# Fitting a minibinder to a CheY-like chemotaxis protein

The site on this CheY-like chemotaxis protein from Rhodobacterales posed a mixed chemical problem. Phenylalanine, leucine and alanine formed a nonpolar patch on a helical surface, with arginines, lysines and aspartates close around it. A binder had to cover the patch while leaving those charges either paired or in water.

The target sequence was: MTLNRVMTVDDDRFDQLAYRRILKKTNAKIDLLPFQYATEALEYLKSPTRRPVDVILLDINMPRMDGFEFLEAAKTELENQIVIMVTTSMDPQDRSRAETFAPVRGYFSKPLTTDDISVIDRLVAQQ

The starting minibinder, 84 residues long, was: MEREIDAIMEKYPPKEAIKRVKAFQKKHEAEGERYVKAAKAGLFHLIPKSARPWYRAYGNDPEFIAAMKKELKKMVKEALKALQ

Structure prediction before any mutation:
Amino acid sequence: MTLNRVMTVDDDRFDQLAYRRILKKTNAKIDLLPFQYATEALEYLKSPTRRPVDVILLDINMPRMDGFEFLEAAKTELENQIVIMVTTSMDPQDRSRAETFAPVRGYFSKPLTTDDISVIDRLVAQQ
Amino acid sequence: MEREIDAIMEKYPPKEAIKRVKAFQKKHEAEGERYVKAAKAGLFHLIPKSARPWYRAYGNDPEFIAAMKKELKKMVKEALKALQ
Repeated sequence: MTLNRVMTVDDDRFDQLAYRRILKKTNAKIDLLPFQYATEALEYLKSPTRRPVDVILLDINMPRMDGFEFLEAAKTELENQIVIMVTTSMDPQDRSRAETFAPVRGYFSKPLTTDDISVIDRLVAQQ
Repeated sequence: MEREIDAIMEKYPPKEAIKRVKAFQKKHEAEGERYVKAAKAGLFHLIPKSARPWYRAYGNDPEFIAAMKKELKKMVKEALKALQ
């Protein structure tokens, strides 16, 4: 298991509970860095005290700064970072747009499944 | 759900917002209980289509259901305190 520290950027408290549930089922010792606002996640990524995370799970539809705005604003900070989109969006244009960002290595519907976590773990291991 | 509570708090004066937040909580808790029962019985057609993936994943997960109930109560308590 290569997922040891995961950042989750999602404004919905229940989605954050779901991330905690599925991730802890796969690694009980996993370190989770939840952010309800993308602006706070951005501040963390720009901070000299930031700690490396294995993957960022990023929602699209969030208030203040959405997932695409976050990807644009954090472009430098994300150069060597795997980002996985996790969303309820049914719009195929959202998937196409997400794929234009180099850090984006996956796109999944909520809720994440154990199969989805296995795919993400393999992506992180290949780095 | 949190956005729905926030919308109530933004739109209505405090006394009306309190009433509507309490009504929202009661409705959501009742719906949640029905959908958990439906999921346990395998009757997913009784669950709104948009919510079915969640109840397939978690409807038979009592620890997650308990965490969801606790979080809803916490959100409502915070909202009612802010409206006092």

Every structure and every verdict on binding here came from a computed model, not from measurement. Each round made one swap in the binder and ranked it against the baseline, the best design up to that point.

## The binder's N-terminus

With R3K in place, predicted binding stayed level. The arginine, in binder helix 1, had made a salt bridge with target D11 and a hydrogen bond to the backbone of target N61, whereas lysine only grazed D11. Those polar links apparently brought little net gain, perhaps because water served about as well. The baseline kept R3.

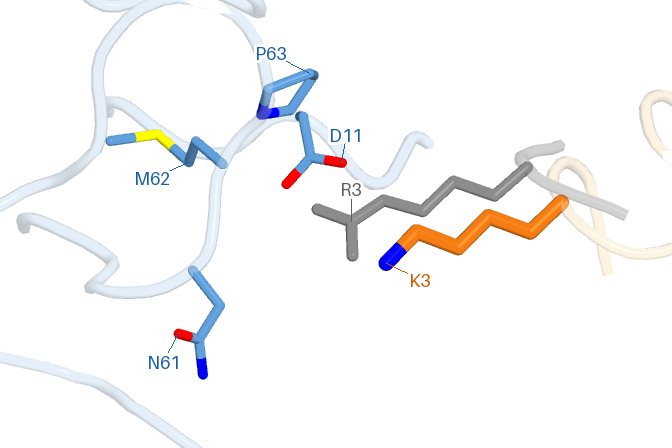
R3K is shown with the old side chain in gray, the new one in orange, and target D11, N61, M62 and P63 in blue. Only one of the repeated predictions is pictured each time, with dashes for its possible hydrogen bonds; the text follows the consensus of the predictions, so the two can differ.

M1A, at the very start of the chain, favored binding in the model. Methionine had rested against target F14, and alanine did the same, so the contacts left the gain unexplained. Possibly a methyl group could meet the ring without the cost of ordering a long, flexible side chain. M1A entered the baseline.

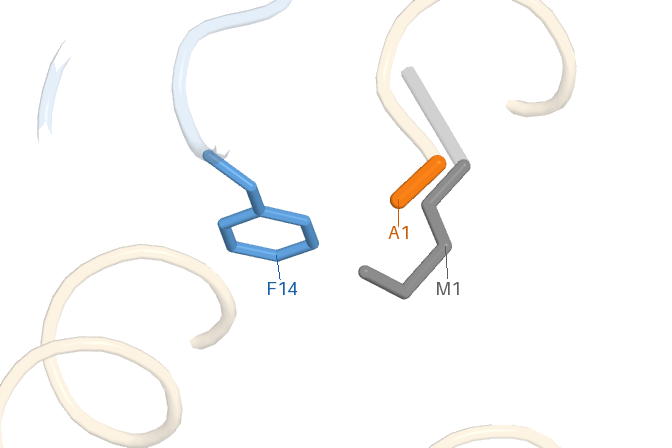
M1A is shown beside target F14.

When E2Q was applied, binding was predicted to strengthen. Glutamate had lain against target R13, forming a salt bridge with it and a hydrogen bond to target Q36, while glutamine hardly reached R13. Lost contacts do not explain a gain, but R13 also had acidic partners in binder E71 and E78, so another may have been superfluous. E2Q was carried forward alongside M1A.

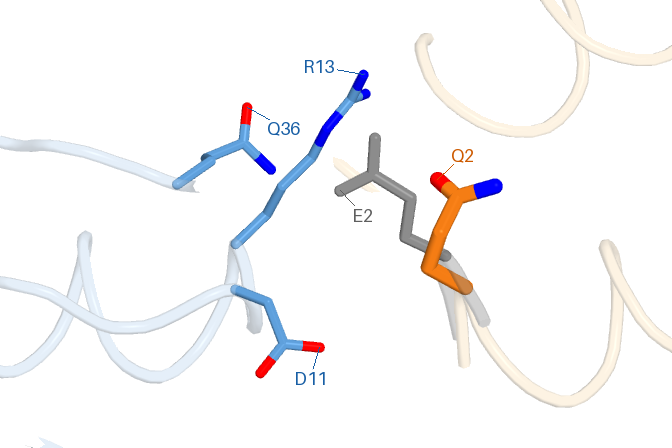
E2Q is shown with target D11, R13 and Q36.

## Binder helix 4 against target R13 and F14

Against the target, the L72A variant was predicted to perform worse than the baseline. Leucine had only brushed target F14, and alanine actually settled against it, but binder R3 lost its links to target D11 and N61. Since R3K had shed those links harmlessly, a likelier cause was that leucine's bulk helped position the binder's helices. L72 stayed.

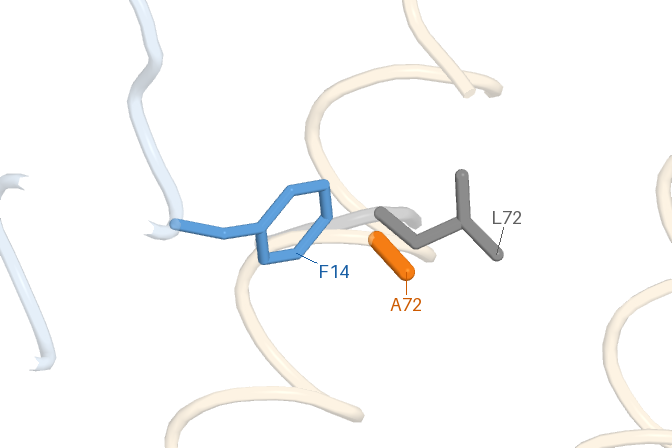
L72A is shown beside target F14.

The next round looked at M75Y, and the prediction was essentially no change in binding. Methionine had covered target R13 and F14, while tyrosine kept only R13. Elsewhere, binder Q2 gained contact with target D12 and hydrogen bonds to the backbone of target D11 and R13, as binder W54 came away from target D15, A18 and P111. Gains and losses may have cancelled, and M75 was retained.

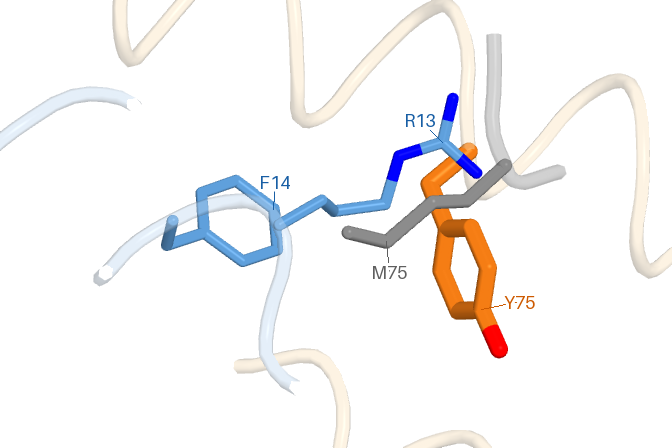
M75Y is shown with target R13 and F14.

Placed in the baseline, L72H seemed unfavorable to modelled binding. Histidine lay against target F14 more fully than leucine had, but binder A1 lost that ring, and binder R3 again let go of target D11 and N61. Both a small residue and a polar ring had now disturbed the N-terminus from this position, suggesting a structural role for the leucine, which was kept.

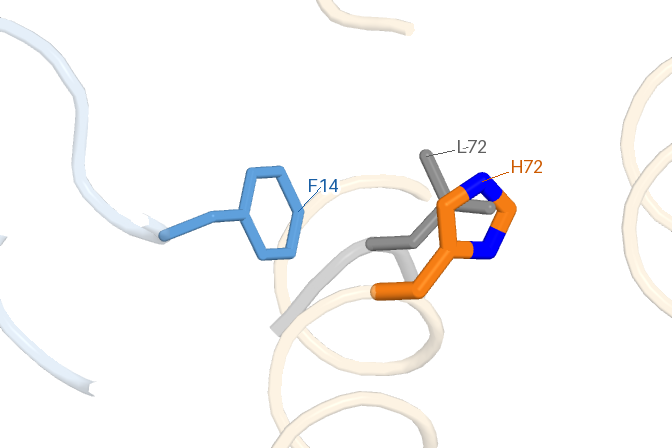
L72H is shown beside target F14.

With E71G in place, predicted binding fell sharply. The glutamate had stretched across target R13, F14 and L17 and formed a salt bridge with R13, suiting both the nonpolar patch and its charged rim. The variant could not be placed reliably on the target, so there were no new contacts to read. Glycine removed the whole side chain and may also have loosened the helix. The swap was dropped.

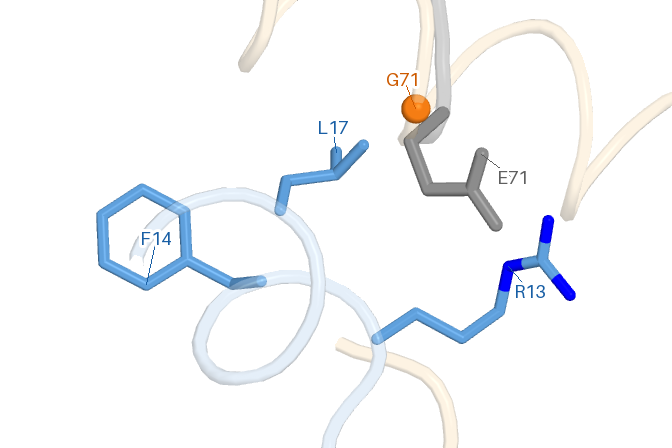
E71G is shown with target R13, F14 and L17.

M75D, one turn along the helix, strongly disfavored binding in the model, and its docking was likewise uncertain. An acid near target R13 might look attractive, but methionine had also lain against target F14. Given that tyrosine was tolerated, the position probably needed a large, mostly nonpolar side chain, which the short, charged aspartate could not supply. M75 stayed.

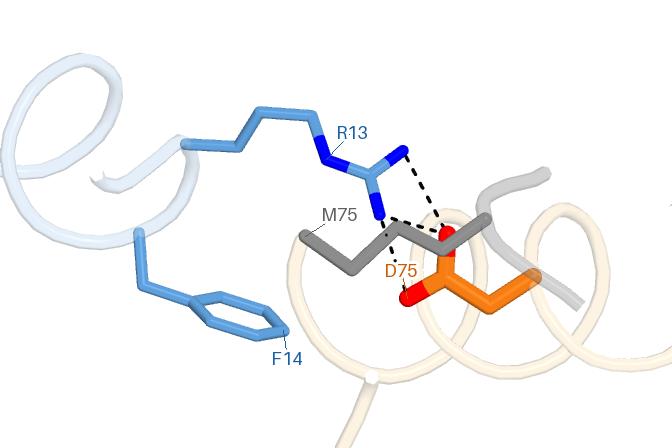
M75D is shown with target R13 and F14.

When E78D was applied, binding was predicted to weaken greatly. Both acids formed a salt bridge with target R13, so the contacts did not account for the drop. Aspartate is shorter by a methylene and may have held the pairing only with poorer geometry, and it is also less at home in a helix. The baseline kept E78.

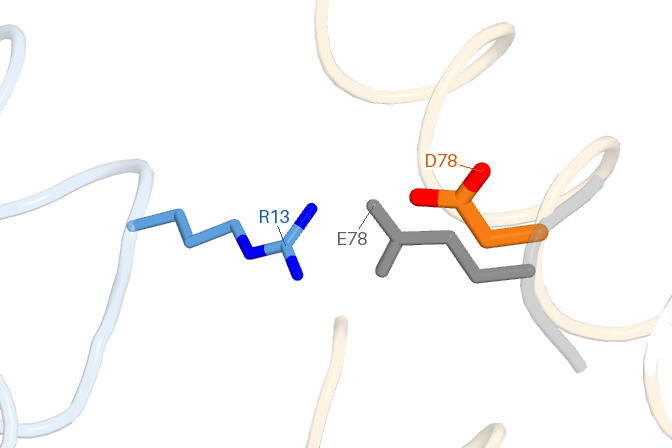
E78D is shown beside target R13.

## Binder helices 3 and 4 along the target helix

The Y58M variant performed far worse than the baseline in the prediction. The tyrosine, in binder helix 3, had leaned on target A18 and R21 and made a hydrogen bond to the A18 backbone. Methionine kept only the nonpolar contact with A18. Binder D61 moved against target R21, and binder R3 lost its hydrogen bond to target N61. A flexible chain was presumably a poor substitute for the broad, rigid ring, and Y58 was retained.

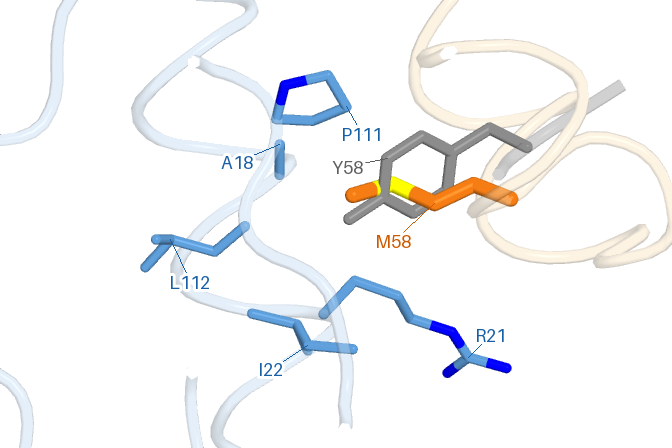
Y58M is shown with target A18, R21, I22, P111 and L112.

Next came K74R, and the predicted call was much reduced binding. Lysine had scarcely met target R13, but arginine brought its positive charge close to it. The salt bridge from binder E78 to R13 disappeared, as did the hydrogen bond from binder Y58 to target A18. Repulsion probably upset the charge pairing around R13, and the swap was discarded.

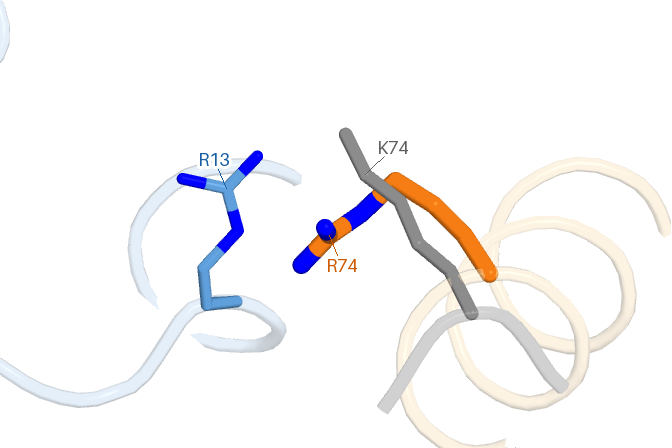
K74R is shown beside target R13.

W54M, when placed in the baseline, appeared favorable to predicted binding. Tryptophan had spread over target D15, A18, K110 and P111. Methionine touched only A18, and binder Y58 lost its hydrogen bond to that residue's backbone. The contacts alone did not explain the gain, though the bulky indole may have fitted awkwardly where a pliable chain could adapt. W54M joined M1A and E2Q in the baseline.

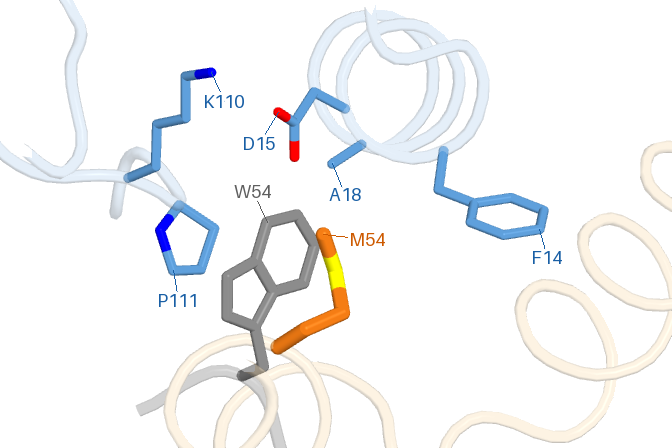
W54M is shown with target F14, D15, A18, K110 and P111.

With A67E in place, computed binding held about level. The alanine, in binder helix 4, had sat against target L17, whereas glutamate made only glancing contact with L17 and target R21. No salt bridge formed, although a loose attraction to the arginine might have offset the poorer packing. A67 remained.

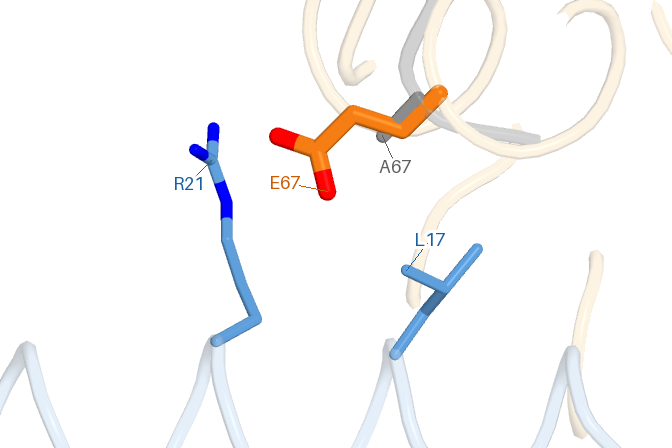
A67E is shown with target L17 and R21.

M54L, back in binder helix 3, had a neutral influence on predicted binding. Leucine traded methionine's contact with target A18 for a light touch on both A18 and target P111. A medium-sized nonpolar side chain seemed to be enough here, whether branched or straight. The baseline kept M54.

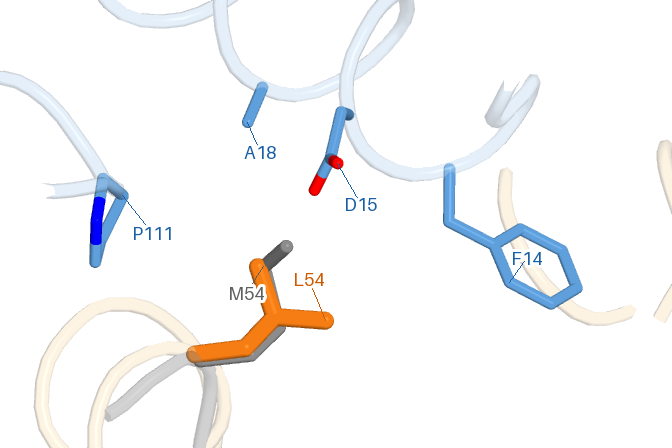
M54L is shown with target F14, D15, A18 and P111.

When M54H was applied, binding was expected to weaken severely. Histidine left target A18 for target P111, and binder Y58 regained its hydrogen bond to the A18 backbone. That bond had now vanished in a better design and returned in a much worse one, making it a poor guide to rank. With tryptophan and histidine both trailing methionine, position 54 seemed to disfavor rigid rings bearing polar nitrogen. M54 stayed.

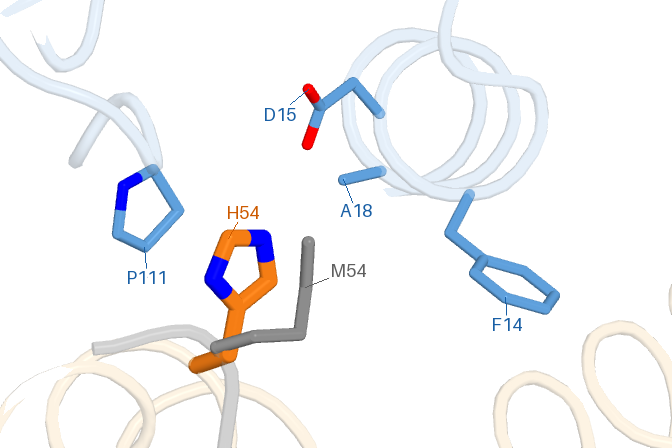
M54H is shown with target F14, D15, A18 and P111.

## The surface around target L17 and R21

Against the target, the A67S variant was predicted to perform on par with the baseline. Serine rested on target L17 just as alanine had. It is only a little larger, and its hydroxyl apparently neither helped nor hindered. The swap was not carried forward.

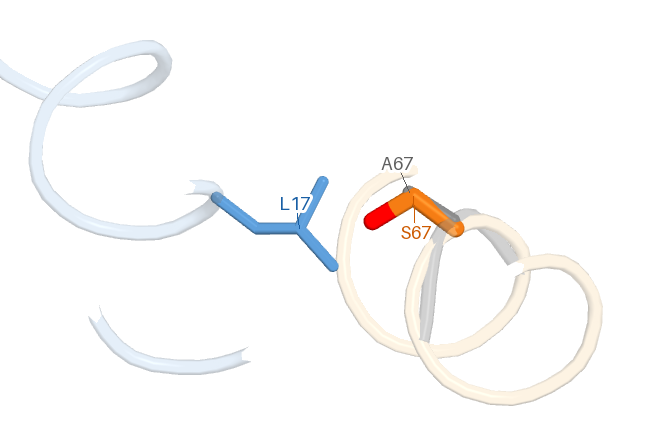
A67S is shown beside target L17.

For E63D, the predicted call was no real effect on binding. The glutamate, early in binder helix 4, had lain along target R21 and formed a salt bridge with it, while the shorter aspartate was almost out of reach. Binder D61 also paired with R21 in the baseline, which may have made this bridge dispensable. E63 was kept.

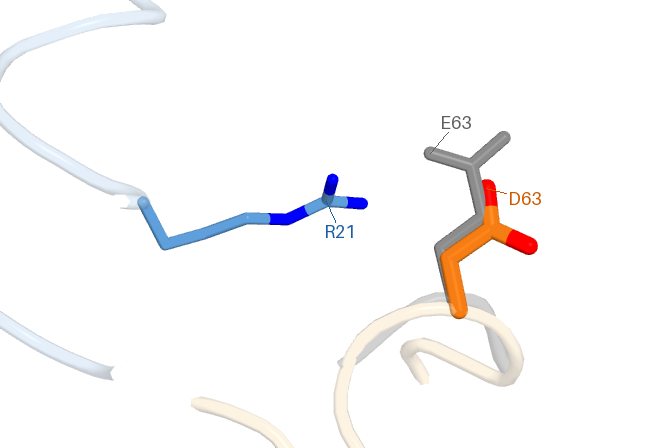
E63D is shown beside target R21.

A67Y, placed in the baseline, seemed highly unfavorable to modelled binding. Alanine had fitted against target L17, but with tyrosine no dependable arrangement of the complex emerged. The likely trouble was space: serine was small and glutamate could bend aside, whereas a large, rigid ring could have held the helices apart. A67 stayed.

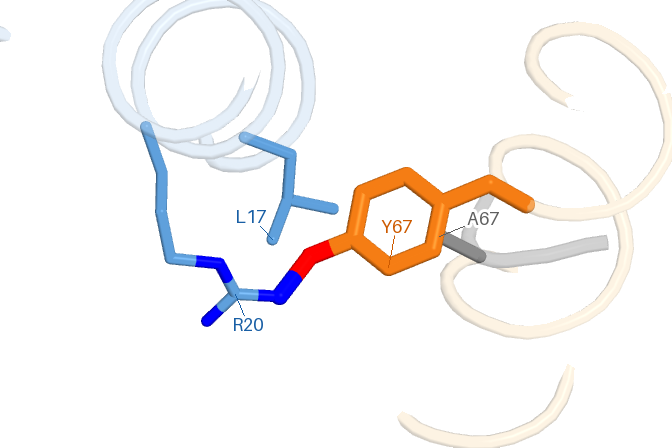
A67Y is shown with target L17 and R20.

With D61L in place, predicted binding fell steeply. From the loop between binder helices 3 and 4, aspartate had formed salt bridges with target R21 and K25. Leucine found no lasting contact with the target. The swap probably deprived this basic patch of an important countercharge, and it may also have altered the loop. D61 was retained.

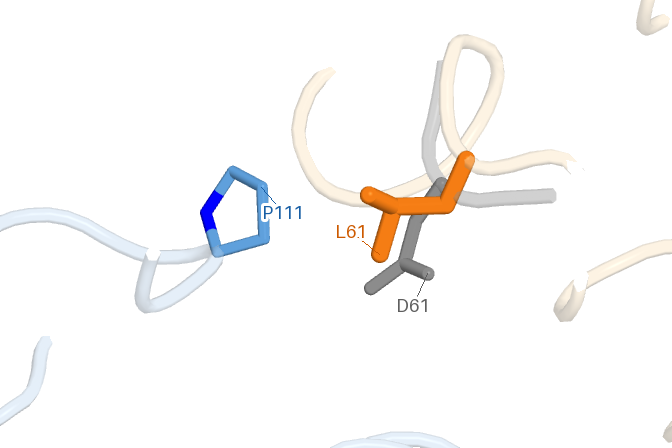
D61L is shown with target P111, with the old binder laid onto the new pose.

## The whole interface

The best design overall carried M1A, E2Q and W54M. Its predicted binding ranked far above that of the start, and its interface was modelled with confidence.

Its sequence was: AQREIDAIMEKYPPKEAIKRVKAFQKKHEAEGERYVKAAKAGLFHLIPKSARPMYRAYGNDPEFIAAMKKELKKMVKEALKALQ

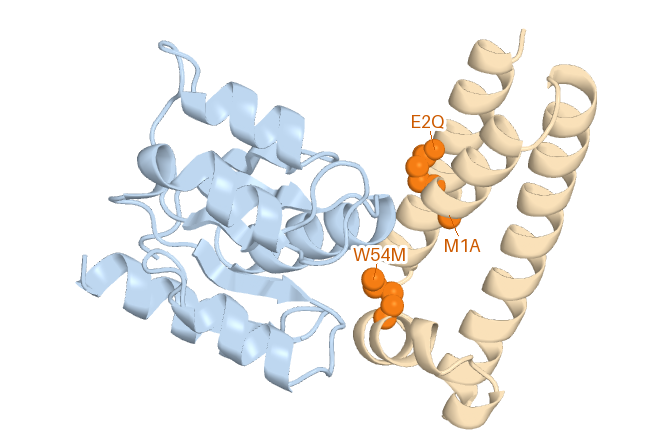
The final complex is shown with the target in pale blue, the binder in pale orange, and the side chains that differ from the start as orange spheres.

The predictions favored a binder that covered the nonpolar patch and placed acids at both ends of it. In the final model, binder A1, H28, M68, E71 and M75 surrounded target F14, while binder M54, Y58, F64 and A67 covered the stretch around target L17 and A18. Binder H28, F64 and M68 were never varied, so their importance went untested. The acids that appeared to matter most were binder E71 and E78, facing target R13, and binder D61, facing target R21 and K25. The salt bridges from binder R3 and E63 could each be lost in a conservative swap without evident cost.

Elsewhere on the binder, the models preferred alanine to methionine at 1 and a neutral amide to an acid at 2. They favored methionine or leucine at 54, tyrosine at 58, a small or flexible residue at 67, leucine at 72, and a large, uncharged side chain at 75. They argued against tryptophan or histidine at 54, a bulky ring at 67, arginine at 74 next to target R13, aspartate at 75 or 78, and removing the acid at 61 or 71.